# Single-residue replacements in a minibinder against an Acinetobacter DUF4376 domain-containing protein

The target was a DUF4376 domain-containing protein from Acinetobacter.

Target sequence: MLIKIEQPPKAEFSQVWCDYKDGVRLLIASSNKPSFNRALELNNMQAEQELQGAKAITDDTAEGSKLAFNRAISHLLLGWTGIDAEPNKPFEYSAKNAEILCTQTQESLEIATFVINKAFELEKDRTTKLAEEVGKSSDSTSNESTE

Starting binder sequence: SEEEKEAREFLKYLLKTLEEAEEKGDYGAGSEADKELEDEFYKQMRRIKDYLRKNKYLQMLQQAMRLKFASNSDYERKLFVKFAIAIIEFLLSQ

Structure prediction before any mutation:
Amino acid sequence: MLIKIEQPPKAEFSQVWCDYKDGVRLLIASSNKPSFNRALELNNMQAEQELQGAKAITDDTAEGSKLAFNRAISHLLLGWTGIDAEPNKPFEYSAKNAEILCTQTQESLEIATFVINKAFELEKDRTTKLAEEVGKSSDSTSNESTE
Amino acid sequence: SEEEKEAREFLKYLLKTLEEAEEKGDYGAGSEADKELEDEFYKQMRRIKDYLRKNKYLQMLQQAMRLKFASNSDYERKLFVKFAIAIIEFLLSQ
Repeated sequence: MLIKIEQPPKAEFSQVWCDYKDGVRLLIASSNKPSFNRALELNNMQAEQELQGAKAITDDTAEGSKLAFNRAISHLLLGWTGIDAEPNKPFEYSAKNAEILCTQTQESLEIATFVINKAFELEKDRTTKLAEEVGKSSDSTSNESTE
Repeated sequence: SEEEKEAREFLKYLLKTLEEAEEKGDYGAGSEADKELEDEFYKQMRRIKDYLRKNKYLQMLQQAMRLKFASNSDYERKLFVKFAIAIIEFLLSQ
């Protein structure tokens, strides 16, 4: 018996440079990115545990939930240009610094909102293009293209 | 499934309600209408809880709406409404 060993599928997400404001550009992933989905799953488990036994949301639990929510969104922020930590000193990309931008600055709520909106737009675009490619293959009339 | 159909009908209703709030700039902090929406939201989440447990984006919507209802700041409520709308639009596009 001859077997064919298949490579596991790579996690694929799209990413696009987006213009934010004030000359700032953000590199944003589509919302299917695995680390974002894993962070969401963890946050959802913790929220479910807190709601058991009719525990009401308080100011303290609301603040923690906001932090966890924006921290999950930071997994979709993959880079930026035009952000300085000090005059003429770029705030360099890292996963830790992406978390800081989404949670610990005066701009964090607006950045996190922009990131999640773009990530869902990218995911809609990704799934739409995938559906079109399947339709083209079934037509068997598409012209050859390398793009 | 019947829960999935019920969820989609509720999501369409919720989307319309949130879009109207956004159009009016009225995010409902402390209003009776907001308390009624909160009660209805949690009732619907309980009614579809098996579907909710299987759908991470619907769970994210639940978190965004929890935070919206808990916030006393119109600015924060506006941002969580924008989060919720984006999630609902994605869910309905599936």

Every structure and binding outcome described here was computationally predicted rather than measured.

## Design 1: R66H

The R66H variant's predicted grip on the target was looser than before. In the binder's third helix, R66 had formed a salt bridge with target E50 and rested against I57 in a target loop. Histidine is shorter, more rigid and mostly uncharged, but the variant could not be placed reliably on the target, so the cause remained uncertain.

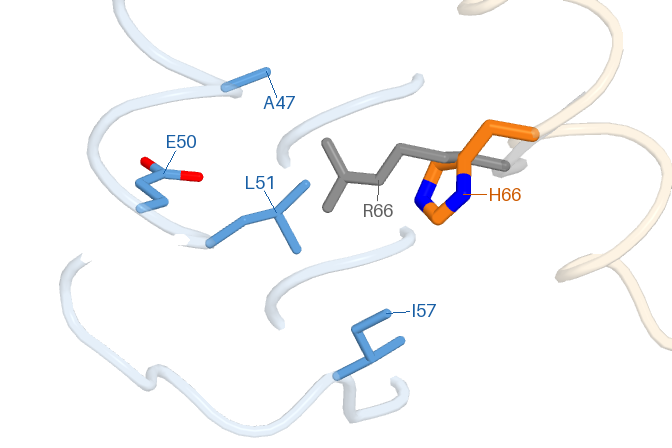
R66H near target E50 and I57, with the old side chain in gray, the new one in orange and target residues in blue. Each close-up shows one of several predicted models, with close polar atoms joined by dashes; a bond that most other predictions lack is treated as absent in the text.

## Design 2: Q63K

With Q63K, the binder was predicted to bind about as tightly as the parent sequence. Q63, in helix 3, had hydrogen-bonded to target N44 and the backbone of N43, and touched F69. Lysine kept only the F69 contact, and binder L79 lost contact with target T113. The hydrogen bonds appeared dispensable, and the replacement was not retained.

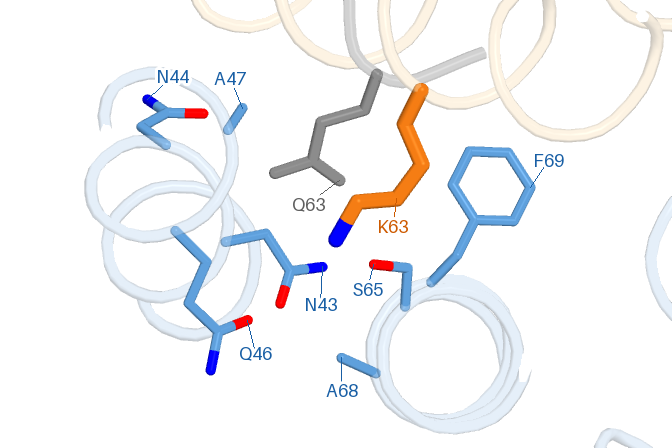
Q63K with target N43, N44 and F69.

## Design 3: M60T

When M60T was examined, modelled binding was essentially unaffected. M60 had reached from helix 3 into a hydrophobic patch formed by target F36, L40, F69 and I116, whereas the shorter threonine reached only L40. The contacts did not explain why this loss was tolerated. Methionine was kept.

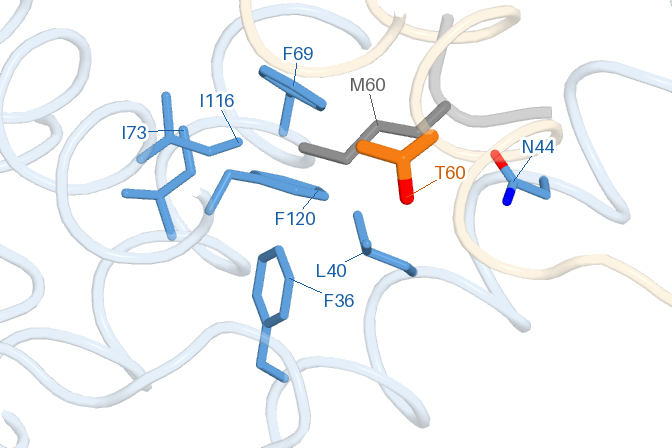
M60T with target F36, L40, F69 and I116.

## Design 4: F90I

The F90I variant's predicted binding was weaker than that of the parent sequence. F90, late in helix 4, had lain against target F120 and E123. No dependable bound arrangement emerged with isoleucine. A broad aromatic ring may cover this surface better than a short, branched side chain, although that remained an inference.

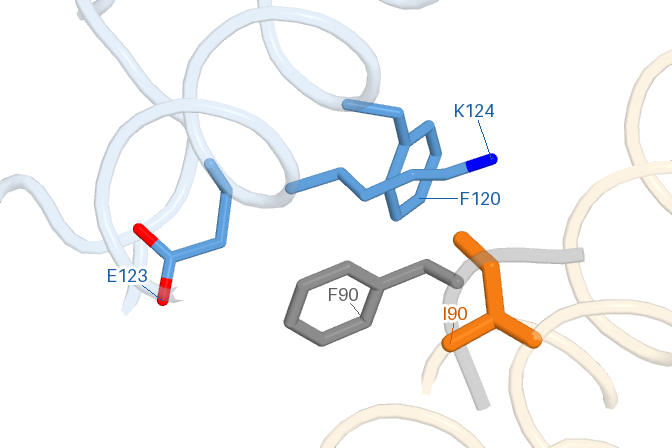
F90I with target F120, E123 and K124.

## Design 5: Y75Q

Carrying Y75Q, the binder was about unchanged in predicted binding. Y75, early in helix 4, had contacted target L109 and E110 and hydrogen-bonded to the latter. Glutamine made no persistent contact with the target, suggesting that the tyrosine contributed little. The parent sequence stood.

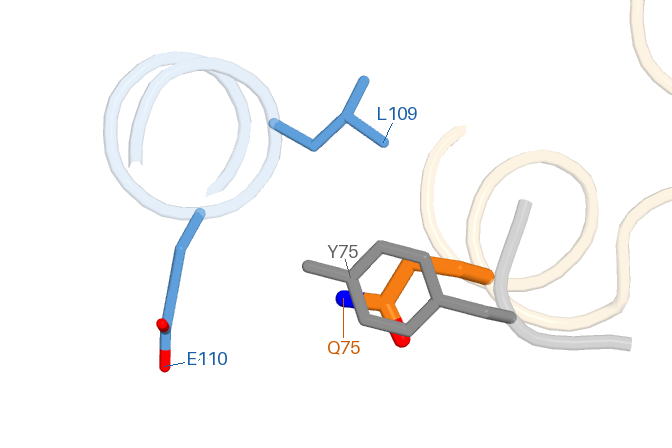
Y75Q with target L109 and E110.

## Design 6: R66I

The outcome of R66I for predicted engagement of the target was no appreciable change. Isoleucine gave up the salt bridge to target E50 but preserved the nonpolar contact with I57. Loss of charge alone was therefore unlikely to explain the histidine result, and the fit against I57 may have mattered more. Arginine was kept.

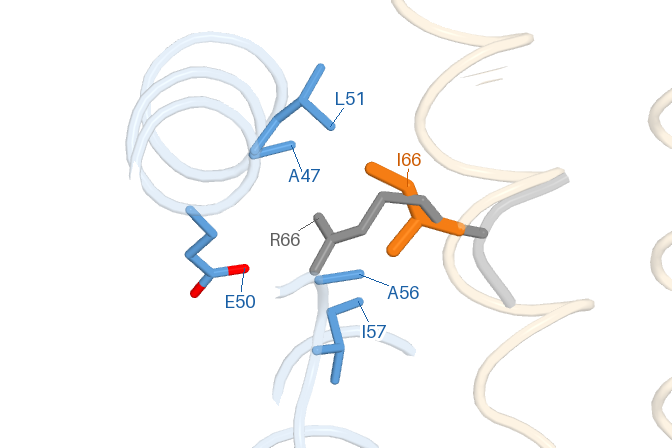
R66I with target E50, L51 and I57.

## Design 7: M60F

The M60F variant's modelled grip on the target was tighter than before. Phenylalanine kept the methionine's contacts with target F36, L40 and F69 and exchanged I116 for I73, while binder A70 gained contact with target I57. Since threonine had been tolerated, the patch seemed not to require a large residue, but a rigid aromatic ring may have filled it better. This design became the parent sequence.

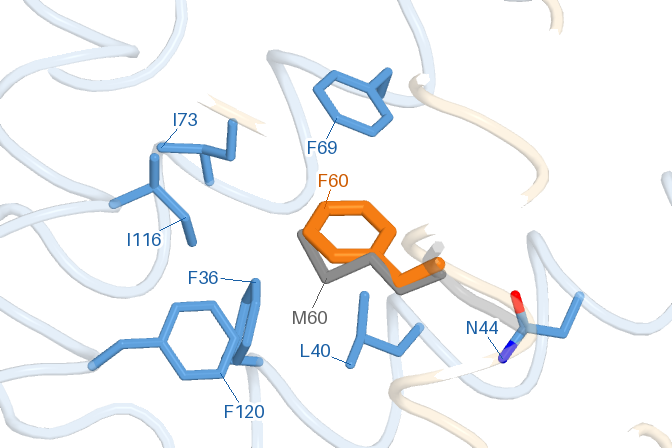
M60F with target F36, L40, F69, I73 and I116.

## Design 8: Q59I

With Q59I, the binder was predicted to bind less tightly than the parent sequence. Q59, in helix 3, had both touched and hydrogen-bonded to target N44. Isoleucine still touched N44 but could not form the bond, and binder F60 gained contact with target F120. Glutamine's slender, flexible shape and polar tip may together have suited this site better.

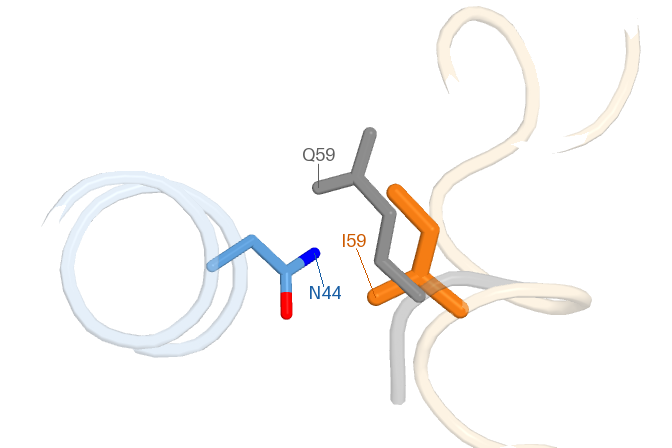
Q59I with target N44.

## Design 9: F80D

When F80D was examined, predicted binding was diminished. F80, in helix 4, had lain against target K66 and F69, but aspartate made no lasting contact, even with the oppositely charged lysine. Binder K56 and Y57 also lost contact with target L40, and binder Q63 lost its hydrogen bond to target N44. Substituting a small charged group for the ring probably disturbed the hydrophobic center of the interface.

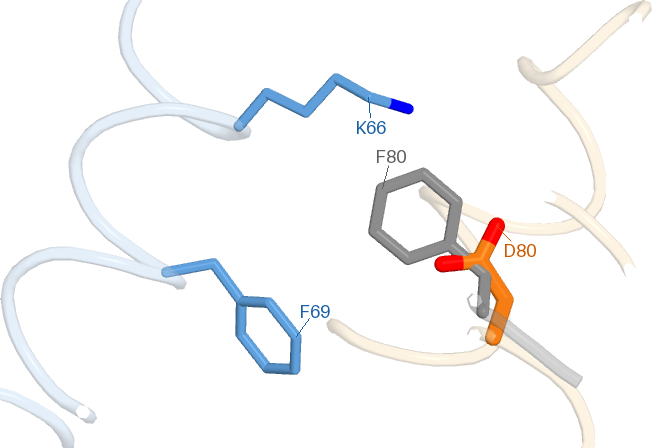
F80D with target K66 and F69.

## Design 10: S93N

The S93N variant's computed binding was weaker than that of the parent sequence. S93, at the end of helix 4, had sat against target K124, which asparagine only grazed. Binder R53 lost a salt bridge to target E48, and binder K56 and Y57 lost contact with target L40. The larger side chain may have shifted the binder's seating, although the local change did not readily explain these distant losses.

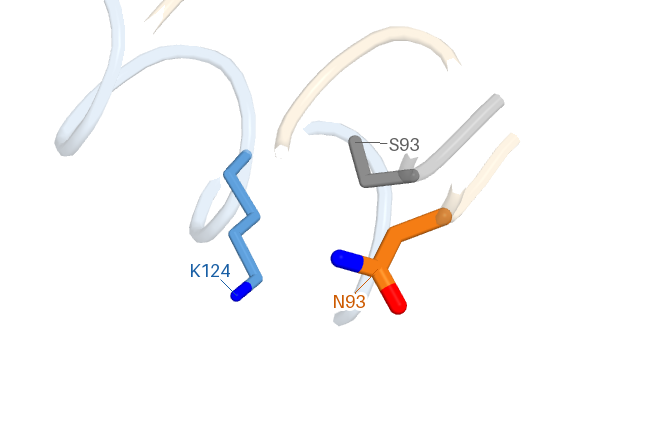
S93N with target K124.

## Design 11: F83I

Carrying F83I, the binder was greatly improved in predicted binding. F83, in helix 4, had contacted target F69, A112 and I116; isoleucine kept F69 and I116 and met T113 in place of A112. Elsewhere, binder Y42 gained contact with target K55, and binder R66 reached target L51 while losing its salt bridge to E50. Binder K56 lost contact with target L40.

The smaller hydrophobic side chain may have let the helices settle together more comfortably. This design, containing M60F and F83I, became the parent sequence.

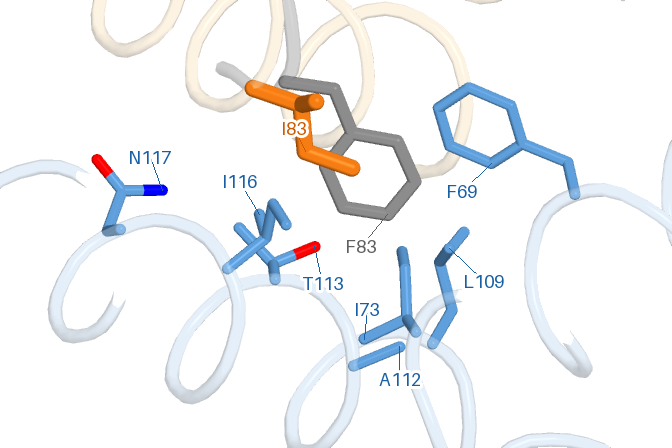
F83I with target F69, A112, T113 and I116.

## Design 12: Y75A

The outcome of Y75A for modelled engagement of the target was no real change. Alanine gave up the tyrosine's packing and hydrogen bond with target E110. Meanwhile, binder K56 regained contact with target L40, and binder K82 gained a backbone hydrogen bond with target N117. As with glutamine, the tyrosine appeared expendable, but the replacement was not retained.

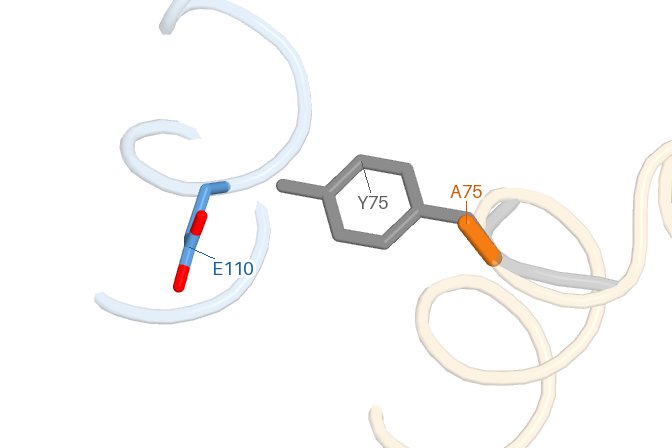
Y75A with target E110.

## Design 13: R46E

The R46E variant's predicted grip on the target was tighter than before. R46, in helix 2, had only brushed target A54, and glutamate made no sustained contact. Binder K56 gained a hydrogen bond to target N37 and contact with L40, while binder F60 exchanged target F36 for A72.

The benefit therefore seemed indirect. Reversing the charge might have eased repulsion from target K55, adjacent to A54, but no contact established this. R46E was carried forward in the new parent sequence.

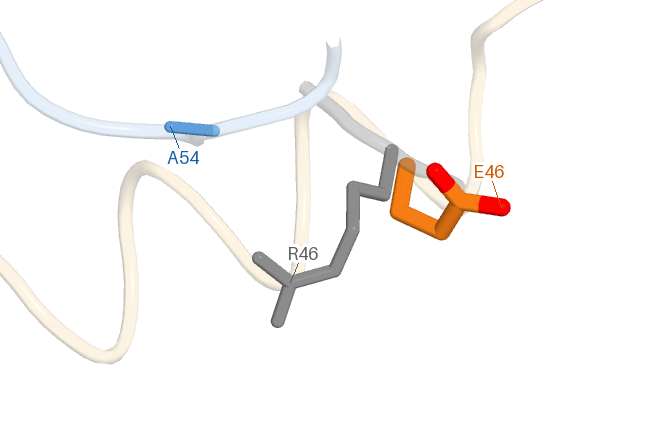
R46E with target A54.

## Design 14: Y75E

With Y75E, the binder was predicted to bind about as tightly as the parent sequence. Glutamate lost the tyrosine's hydrogen bond to target E110 and formed no stable contact of its own. Even a negative charge near E110 carried no evident cost, perhaps because the side chain could turn toward solvent. Tyrosine was kept.

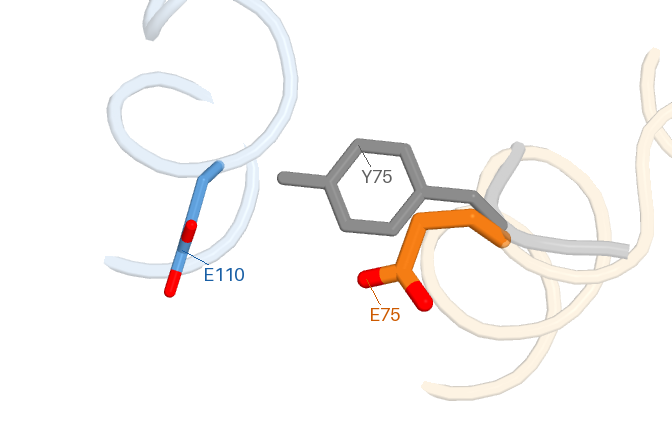
Y75E with target E110.

## Design 15: Q59H

When Q59H was examined, computed binding was reduced. Histidine preserved both the packing and the hydrogen bond with target N44, and binder F60 gained contacts with target F36 and F120. However, binder K56 lost its hydrogen bond to target N37, its salt bridge to E41 and its backbone hydrogen bond with N44. Taken with Q59I, this suggested that bonding to N44 was insufficient, and that a branched or ring-shaped side chain fitted less well than glutamine.

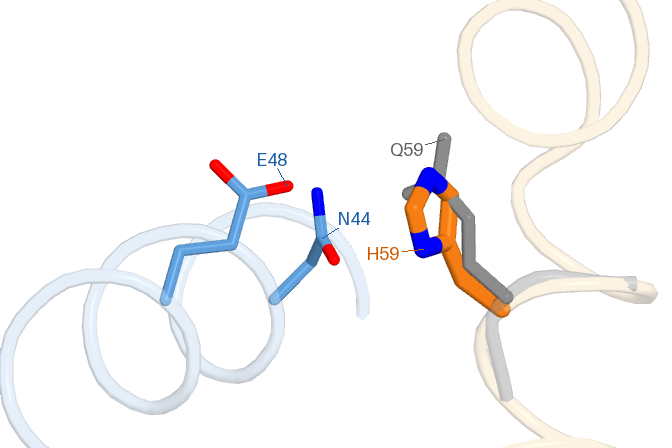
Q59H with target N44 and E48.

## Design 16: Q94V

The Q94V variant's predicted binding was on par with that of the parent sequence. Q94, the binder's C-terminal residue just beyond helix 4, had hydrogen-bonded to target T127, whereas valine made no consistent contact. A bond at a chain end, probably mobile and exposed to water, may have been worth little. The replacement was not retained.

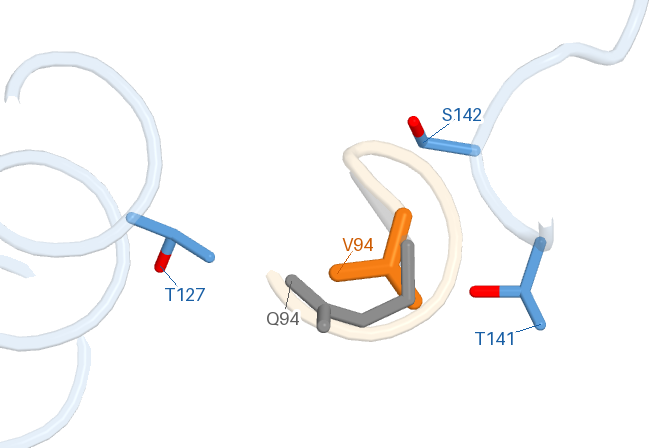
Q94V with target T127.

## Design 17: A64S

Carrying A64S, the binder was effectively unchanged in modelled binding. Serine contacted target F69 from helix 3 as alanine had, although binder E89 lost its salt bridge to target K124. A similarly small side chain apparently fitted beside the ring despite the added hydroxyl. Alanine was kept.

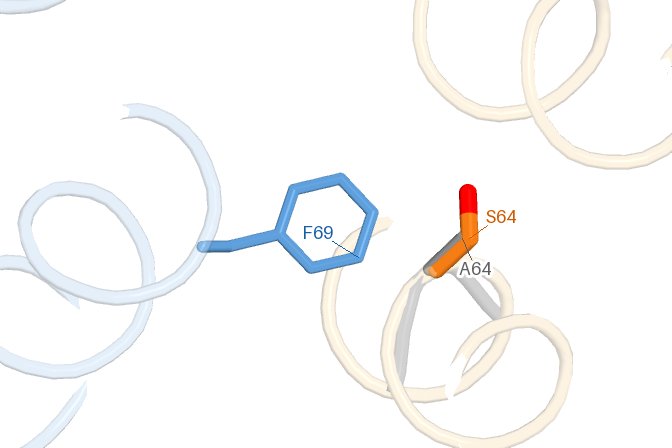
A64S with target F69.

## Final design and the target's preferences

The best design overall was design 13, which combined R46E, M60F and F83I. Its predicted binding was far stronger than that of the starting binder, and its interface was modelled with confidence.

Final binder sequence: SEEEKEAREFLKYLLKTLEEAEEKGDYGAGSEADKELEDEFYKQMERIKDYLRKNKYLQFLQQAMRLKFASNSDYERKLFVKIAIAIIEFLLSQ

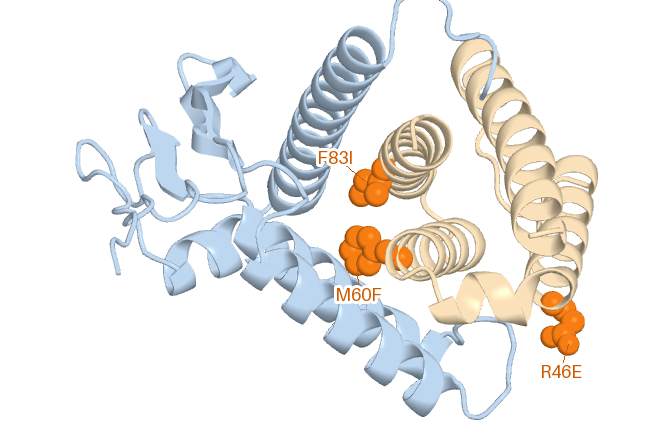
The final complex, with the target in pale blue, the binder in pale orange and side chains that differ from the start as orange spheres.

The predictions favored well-fitted hydrophobic packing from binder helices 3 and 4 around target F69. This meant phenylalanine at binder position 60, facing target L40, F69, A72 and I73, and the smaller isoleucine at 83, facing F69, T113 and I116. Binder F80 was preferred to aspartate against target K66 and F69, and binder F90 to isoleucine against target F120. Binder L67, L79 and I87 extended this surface but were not varied.

Among polar positions, the predictions favored glutamine at binder position 59 beside target N44, a small serine at 93 beside target K124, and glutamate over arginine at 46. Binder K56 and Y57, also untested, hydrogen-bonded to target N37. Position 66 accepted arginine or isoleucine against target I57, while positions 63, 64, 75 and 94 tolerated the replacements tried without a predicted gain.

Beyond aspartate at 80 and isoleucine at 90, the predictions argued against isoleucine or histidine at 59, histidine at 66 and asparagine at 93. Overall, side-chain fit appeared to matter more than any individual hydrogen bond or salt bridge at the edge of the interface.